Designing a minibinder against a putative Thermofilum metallopeptidase

The target is the putative phage metallopeptidase domain-containing protein from Thermofilum.

Target sequence: MAKLRYERDPETEKLVRKIVVCLRLDWIDPSRVYVVKSRKSASNAIARIYGLPKVFQVSLGLEPCYVIELISEKFDRLPEEEKIKVLLHELMHIPKTFSGGLRPHGRYTSKRTIDKLYAMLRDAKKSGSC

Starting binder sequence: QPVDLDALFFSDELKDNIRNVFKLKGRADADAQLIILYNNEADKLAKSNKYSPEAEQQLYDNFTAIARQALQ

Structure prediction before any mutation:
């Protein structure tokens, strides 16, 4: 029996919401960021991010939103720290305009930036401010 | 009027994924999956020998109709 190719992941959505709030990524509306697990993907990536194309926003009367796709076979086996860093990497593709577009690969998605954000999150959790 | 998926030149896998979207109860679930499916098809078209502005518009029109059906 074939399993669904895509399945929404509300638990990881809760984690994304916590990350956004704790790190004060204020340009990101966490209620408009979805997480989907995918299976049997041919992609080499662990995760991808998609925005709602502007043409659909106009034609269907929809507000901007984003989807993080997690490749289940690759993502699920990661340690928690690496899972959070993957999510941070995808979130940093979201530009300050929150318009459904994506910032290209660059300094905001670099390992150095992601490691710094993770350290900030870890420190916030230890101090109880999250 | 319902979209006739068999009249579209979509792969069997894509049609099955879209049929699954039509079965979803939540609008957020449907939106998230359609965004992924559209972007993957647009990427495939852009990398293919078959790209044209007309093909891109047809893909967009087909997914707009699918999205309207899934959202209603």
């Amino acid at each position: 029996m074939a399993k669904l190719r895509y399945e929404r992941d509300p638990e990881t959505e809760k984690l994304v919401r916590k990350i956004v709030v704790c790190l004060r990524l204020d340009w990101i509306d966490p209620s408009r960021v979805y997480v989907v697990k995918s299976r049997k993907s041919a992609s080499n990536a662990i995760a991808r991010i998609y925005g709602l194309p502007k043409v659909f926003q106009v034609s269907l009367g929809l507000e901007p939103c984003y989807v993080i796709e997690l490749i289940s076979e690759k993502f699920d086996r990661l340690p928690e720290e690496e899972k959070i860093k993957v999510l941070l990497h995808e979130l940093m593709h979201i530009p300050k305009t929150f318009s459904g577009g994506l910032r290209p690969h660059g300094r905001y998605t670099s390992k150095r930036t992601i490691d710094k954000l993770y350290a900030m999150l870890r420190d916030a959790k230890k101090s109880g401010s999250c | 009027q319902p979209v006739d998926l068999d009249a579209l030149f979509f792969s069997d896998e894509l049609k099955d994924n879209i049929r699954n979207v039509f079965k979803l109860k939540g609008r957020a679930d449907a939106d998230a999956q359609l965004i992924i499916l559209y972007n993957n098809e647009a990427d495939k078209l852009a990398k293919s020998n078959k790209y044209s502005p007309e093909a891109e518009q047809q893909l967009y029109d087909n997914f707009t109709a699918i999205a309207r059906q899934a959202l209603q």

All structures and binding changes described here are computational predictions, and none has been checked by measurement.

The first design changes A to Q at position 28, in the binder's second helix, and is disfavored by the calculation. A28 rests against target Y34, whereas the glutamine variant cannot be placed on the target with confidence. A longer, polar side chain may fit poorly beside that ring. The starting binder remains the baseline.

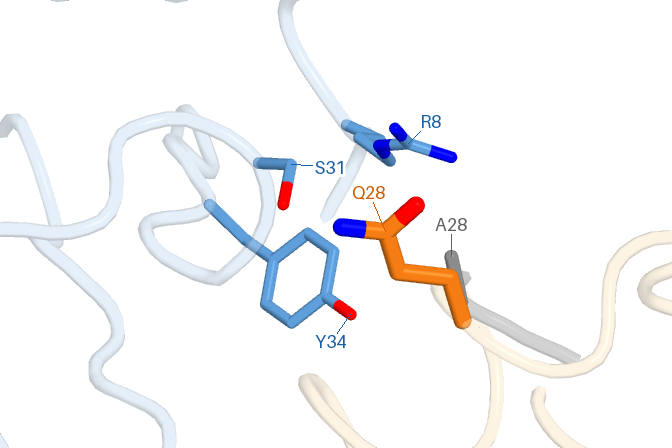
A to Q at position 28, overlaid on the baseline pose, with the old side chain gray, the new one orange, and target R8, S31 and Y34 blue. The close-ups each come from a single predicted structure, whose polar contacts are dashed; the text goes by what most predictions agree on, which may be fewer bonds.

With D to W at position 43, farther along the same helix, the modelled interaction gets weaker. D43 forms a salt bridge with target R48. Tryptophan removes the negative charge and adds a bulky ring, and either could explain why no reliable complex emerges. The mutation is dropped.

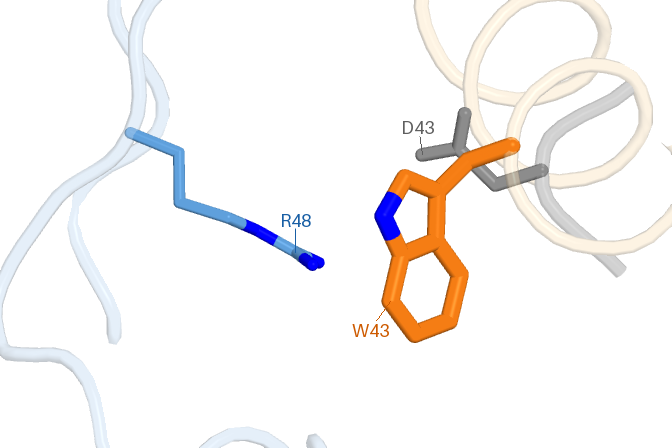
D to W at position 43, beside target R48.

The next design combines Q to Y at position 33, N to D at position 39 and L to F at position 71. The calculation disfavors it, so the baseline stands. Binder Q33 lies against target Y6 and hydrogen bonds to its backbone, binder N39 touches target Y50, and L71, in the binder's third helix, has no steady partner. The variant's placement is uncertain, and no single mutation can be blamed.

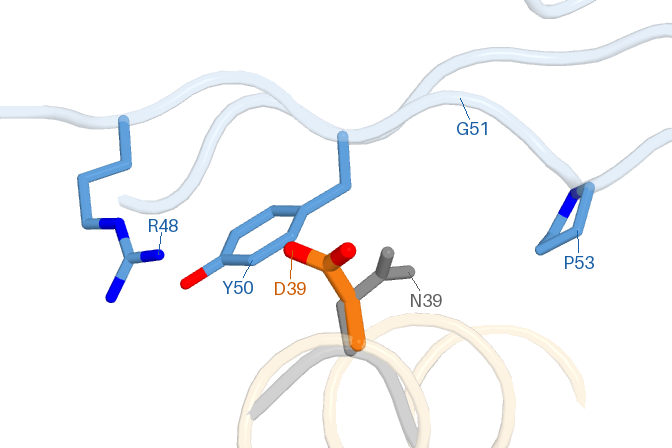
N to D at position 39, overlaid on the baseline pose near target R48, Y50, G51 and P53.

Changing L to I at position 37, in the second helix, weakens the modelled interaction. Leucine leans on target Y6, while the isoleucine variant has no dependable bound structure. The two side chains are the same size, but isoleucine branches closer to the backbone, which may suit this helical site less well. Leucine stays.

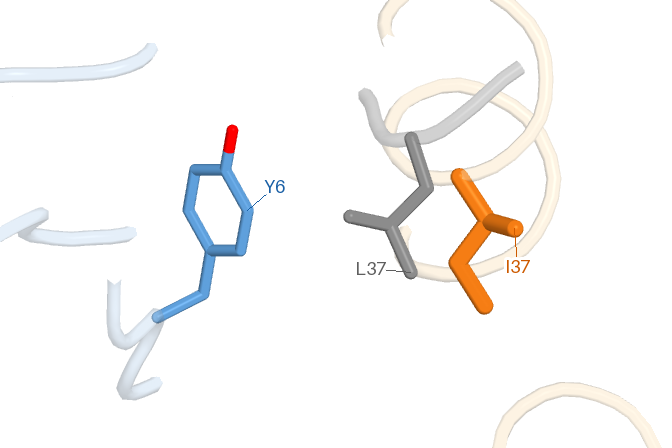
L to I at position 37, next to target Y6.

Y to I at position 60, in the third helix, is strongly favored by the calculation. Tyrosine contacts target V55 and F56 and hydrogen bonds to target S59. Isoleucine keeps the nonpolar contacts and gives up the hydrogen bond. A compact hydrophobic side chain may sit more comfortably against this target helix, though the contacts alone do not explain so large a gain. This design becomes the baseline.

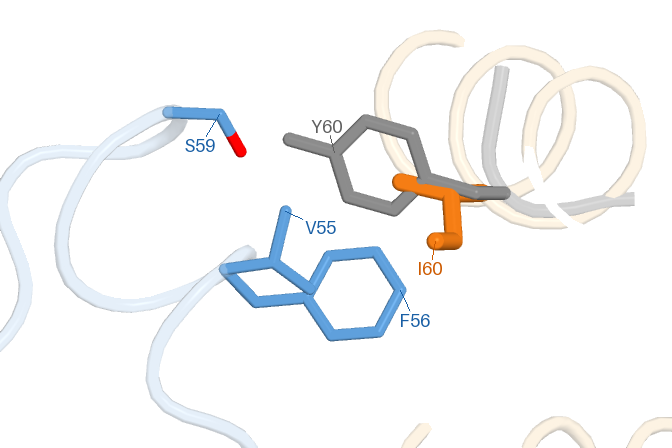
Y to I at position 60, with target V55, F56 and S59.

When Q to Y at position 33 is tried alone, the modelled interaction gets much weaker. Both side chains touch target Y6, and tyrosine adds a hydrogen bond to the backbone of target R8. Elsewhere, binder D43 gains a salt bridge to target R48, while binder E13 loses its bridge to target R5. The ring may shift how the binder sits, at a cost the new bonds cannot repay. Glutamine is kept.

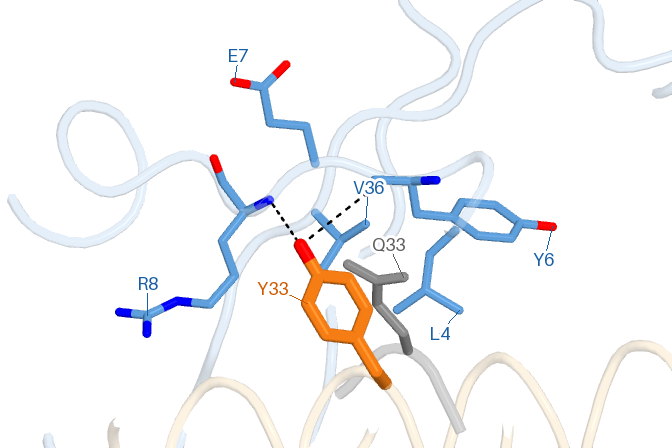
Q to Y at position 33, among target L4, Y6, E7, R8 and V36.

Another design brings together N to L at position 17, G to N at position 26 and A to M at position 67, and the modelled interaction gets stronger. In the first helix, position 17 trades contact with target R5 and Y6 for target L4 and Y6, suitable company for leucine. The loop glycine has no steady partner, but N26 hydrogen bonds to target R8. In the third helix, methionine keeps alanine's contact with target L60 and also reaches F56.

Other contacts shift too. Binder E13 touches target L4 instead of pairing with R5, binder N39 and N40 gain hydrogen bonds to the target's G51 backbone and R48 respectively, and binder I60 loses touch with target F56. The credit cannot be divided among the mutations, and all three enter the baseline.

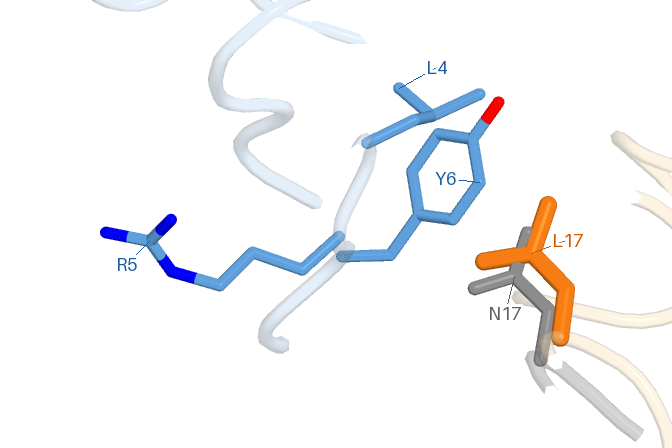
N to L at position 17, alongside target L4, R5 and Y6.

The calculation strongly disfavors I to Y at position 35, in the second helix. Isoleucine sits against target L52 and V67. Tyrosine keeps these and adds target C65, but the contacts just gained by binder E13, N39 and N40 disappear. The larger ring plausibly pushes other parts of the interface out of position, and it is not carried forward.

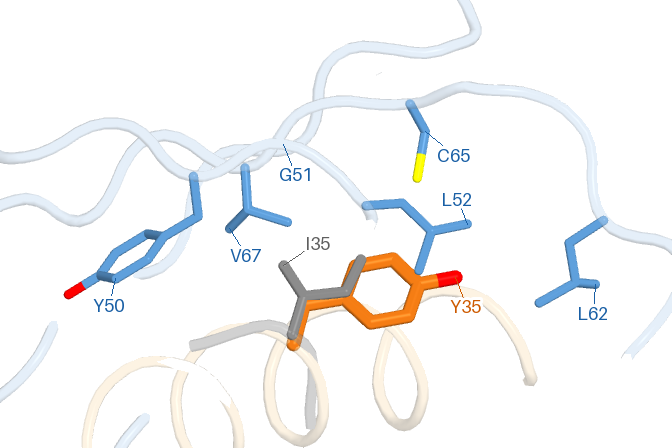
I to Y at position 35, with target residues including Y50, L52, C65 and V67.

Combining D to Y at position 29, I to F at position 35 and N to F at position 40 makes the modelled interaction much weaker. In the baseline, these second-helix residues supply a salt bridge to target R8, nonpolar contact with target L52 and V67, and a hydrogen bond to target R48. The variant finds no convincing arrangement on the target. Lost polar pairing and aromatic crowding could both contribute, and the set is discarded.

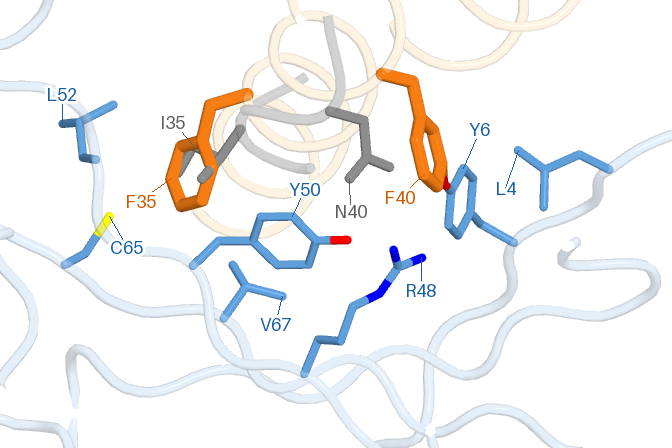
I to F at position 35 and N to F at position 40, with target residues including R48, Y50, L52 and V67.

A to H at position 32 is heavily disfavored by the calculation. This second-helix alanine tucks its methyl group against Y34 and V67 on the target's strands. With histidine, the binding geometry is unresolved, perhaps because there is too little room for a polar ring. The baseline is unchanged.

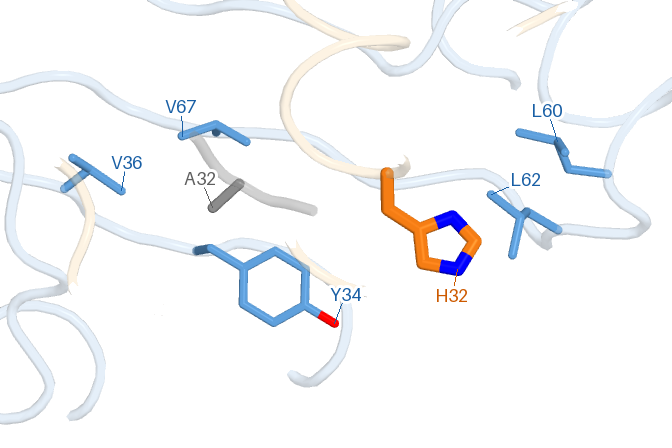
A to H at position 32, overlaid on the baseline pose near target Y34, V36, L60, L62 and V67.

With A to V at position 32, the modelled interaction also gets much weaker. Valine is hydrophobic enough to suit target Y34 and V67, yet it too yields no trustworthy complex. Taken with histidine, this suggests that size is the constraint, and alanine stays.

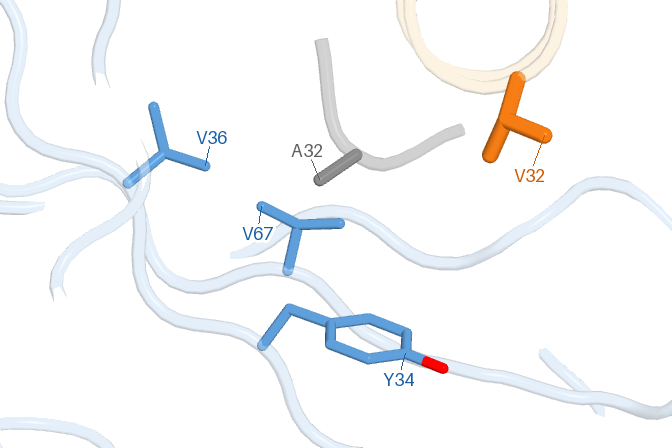
A to V at position 32, overlaid on the baseline pose beside target Y34, V36 and V67.

Changing Y to I at position 38, also in the second helix, is strongly disfavored by the calculation. Tyrosine lies against target P53 and F56, and without it the binder's position is uncertain. Proline and phenylalanine both pair well with a flat aromatic face, which isoleucine probably cannot replace. The baseline keeps its tyrosine.

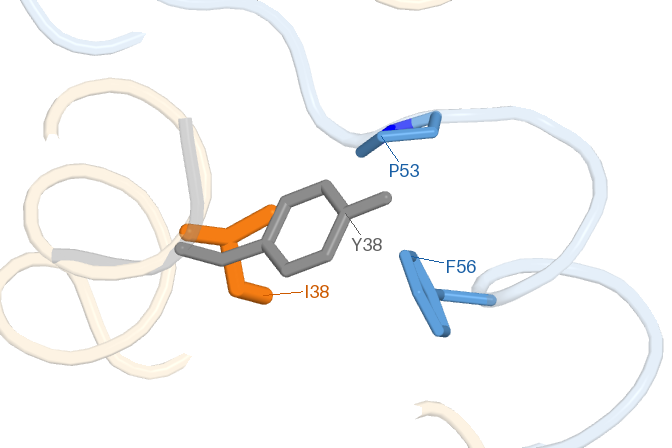
Y to I at position 38, next to target P53 and F56.

The next design carries E to D at position 13, N to L at position 39 and F to D at position 63. Its modelled interaction is far weaker, and it is set aside. Binder E13 touches target L4, binder N39 meets target Y50 and hydrogen bonds to the G51 backbone, and binder F63 rests on target F56. The variant's contacts cannot be assigned reliably. Putting a charge against F56 looks costly, but that effect is not isolated.

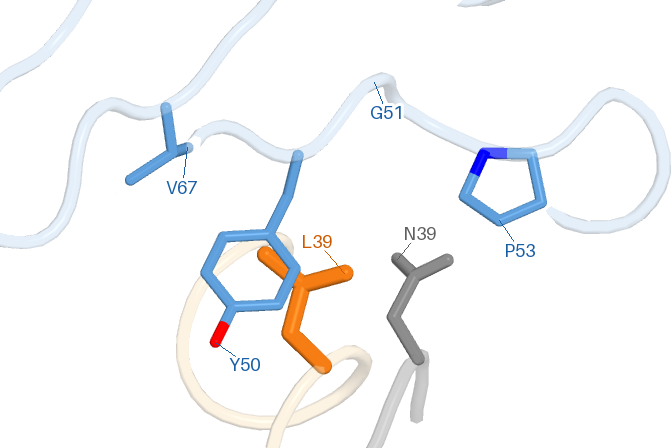
N to L at position 39, with target Y50, G51, P53 and V67.

D to L at position 31, in the second helix, is favored by the calculation. Aspartate makes no lasting contact, whereas leucine reaches L62 in a target loop. Binder L71 now meets that same leucine, and binder I60 regains target F56. Replacing a charge with a nonpolar side chain appears to extend the hydrophobic interface. This design becomes the baseline.

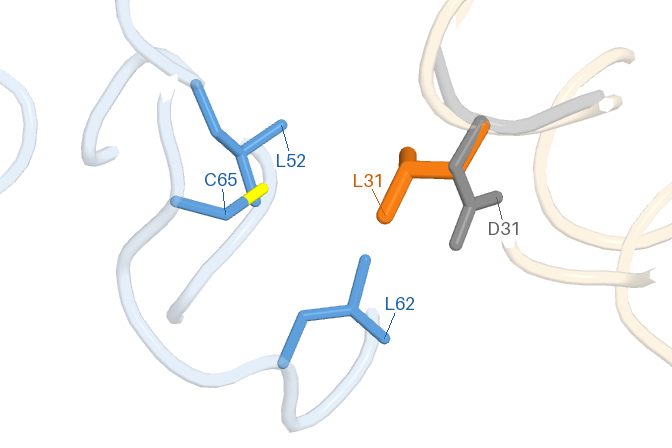
D to L at position 31, near target L52, L62 and C65.

L to M at position 37 leaves the modelled interaction about the same. Methionine touches target Y6 as leucine does, while binder I36 gains contact with target E69 and binder Q33 loses its hydrogen bond to the target's Y6 backbone. Unlike isoleucine, methionine has no branch next to the backbone, which may be why it is tolerated. Leucine is retained.

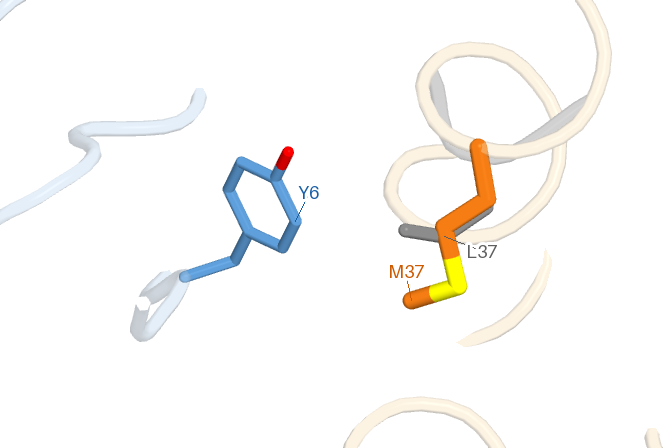
L to M at position 37, beside target Y6.

Together, L to Q at position 17, I to T at position 35 and M to F at position 67 are neither favored nor disfavored by the calculation. Q17 exchanges leucine's contacts with target L4 and Y6 for a hydrogen bond to the L4 backbone. T35 keeps target V67 but loses Y50 and L52, while F67 reaches target L52 as well as F56 and L60. Binder L31 gains target L52 and C65, and binder I60 loses target F56. Neighbors may be filling space that the smaller threonine leaves. The baseline stands.

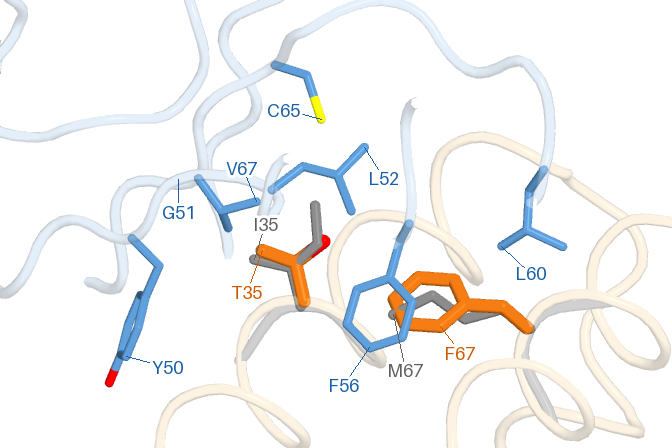
I to T at position 35 and M to F at position 67, with target residues including Y50, L52, F56, L60 and V67.

The best design overall carries N to L at position 17, G to N at position 26, D to L at position 31, Y to I at position 60 and A to M at position 67. Its modelled interaction is much stronger than the starting binder's, and its interface is predicted with confidence.

Final binder sequence: QPVDLDALFFSDELKDLIRNVFKLKNRADALAQLIILYNNEADKLAKSNKYSPEAEQQLIDNFTAIMRQALQ

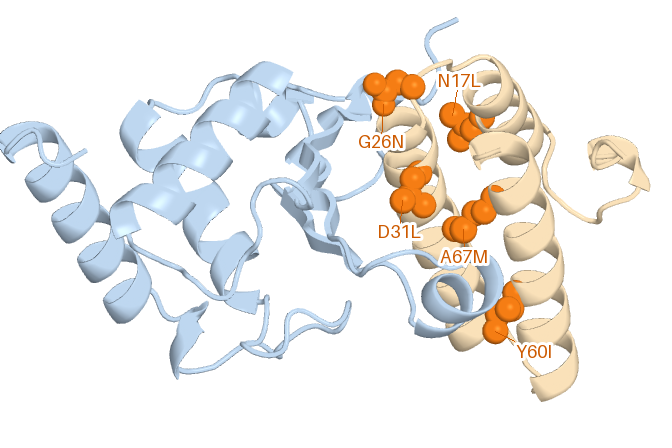
The final complex, with the target pale blue, the binder pale orange and side chains that differ from the start as orange spheres.

Against this target, the predictions favor a binder whose second helix fits closely onto the target's strands. That means alanine at binder positions 28 and 32 against target Y34, aliphatic side chains at 35 and 36 against target Y50 and V67, and leucine or methionine at 37 against target Y6. They also favor covering the hydrophobic surface formed by target P53, V55, F56, L60 and L62. The binder does so with tyrosine at 38, isoleucine at 60 and leucine at 31, each supported by a single mutation, alongside its F63, M67 and L71.

Around that core, the favored design places binder L17 against target L4 and Y6, and keeps polar partners for polar groups: binder N26 and D29 for target R8, binder Q33 for the target's Y6 backbone, binder N40 for target R48 and binder D16 for target K3. Most of these are not tested individually. The predictions argue against larger residues at binder positions 28 and 32, bulky aromatics at 33, 35 and 43, and isoleucine at 37 or 38.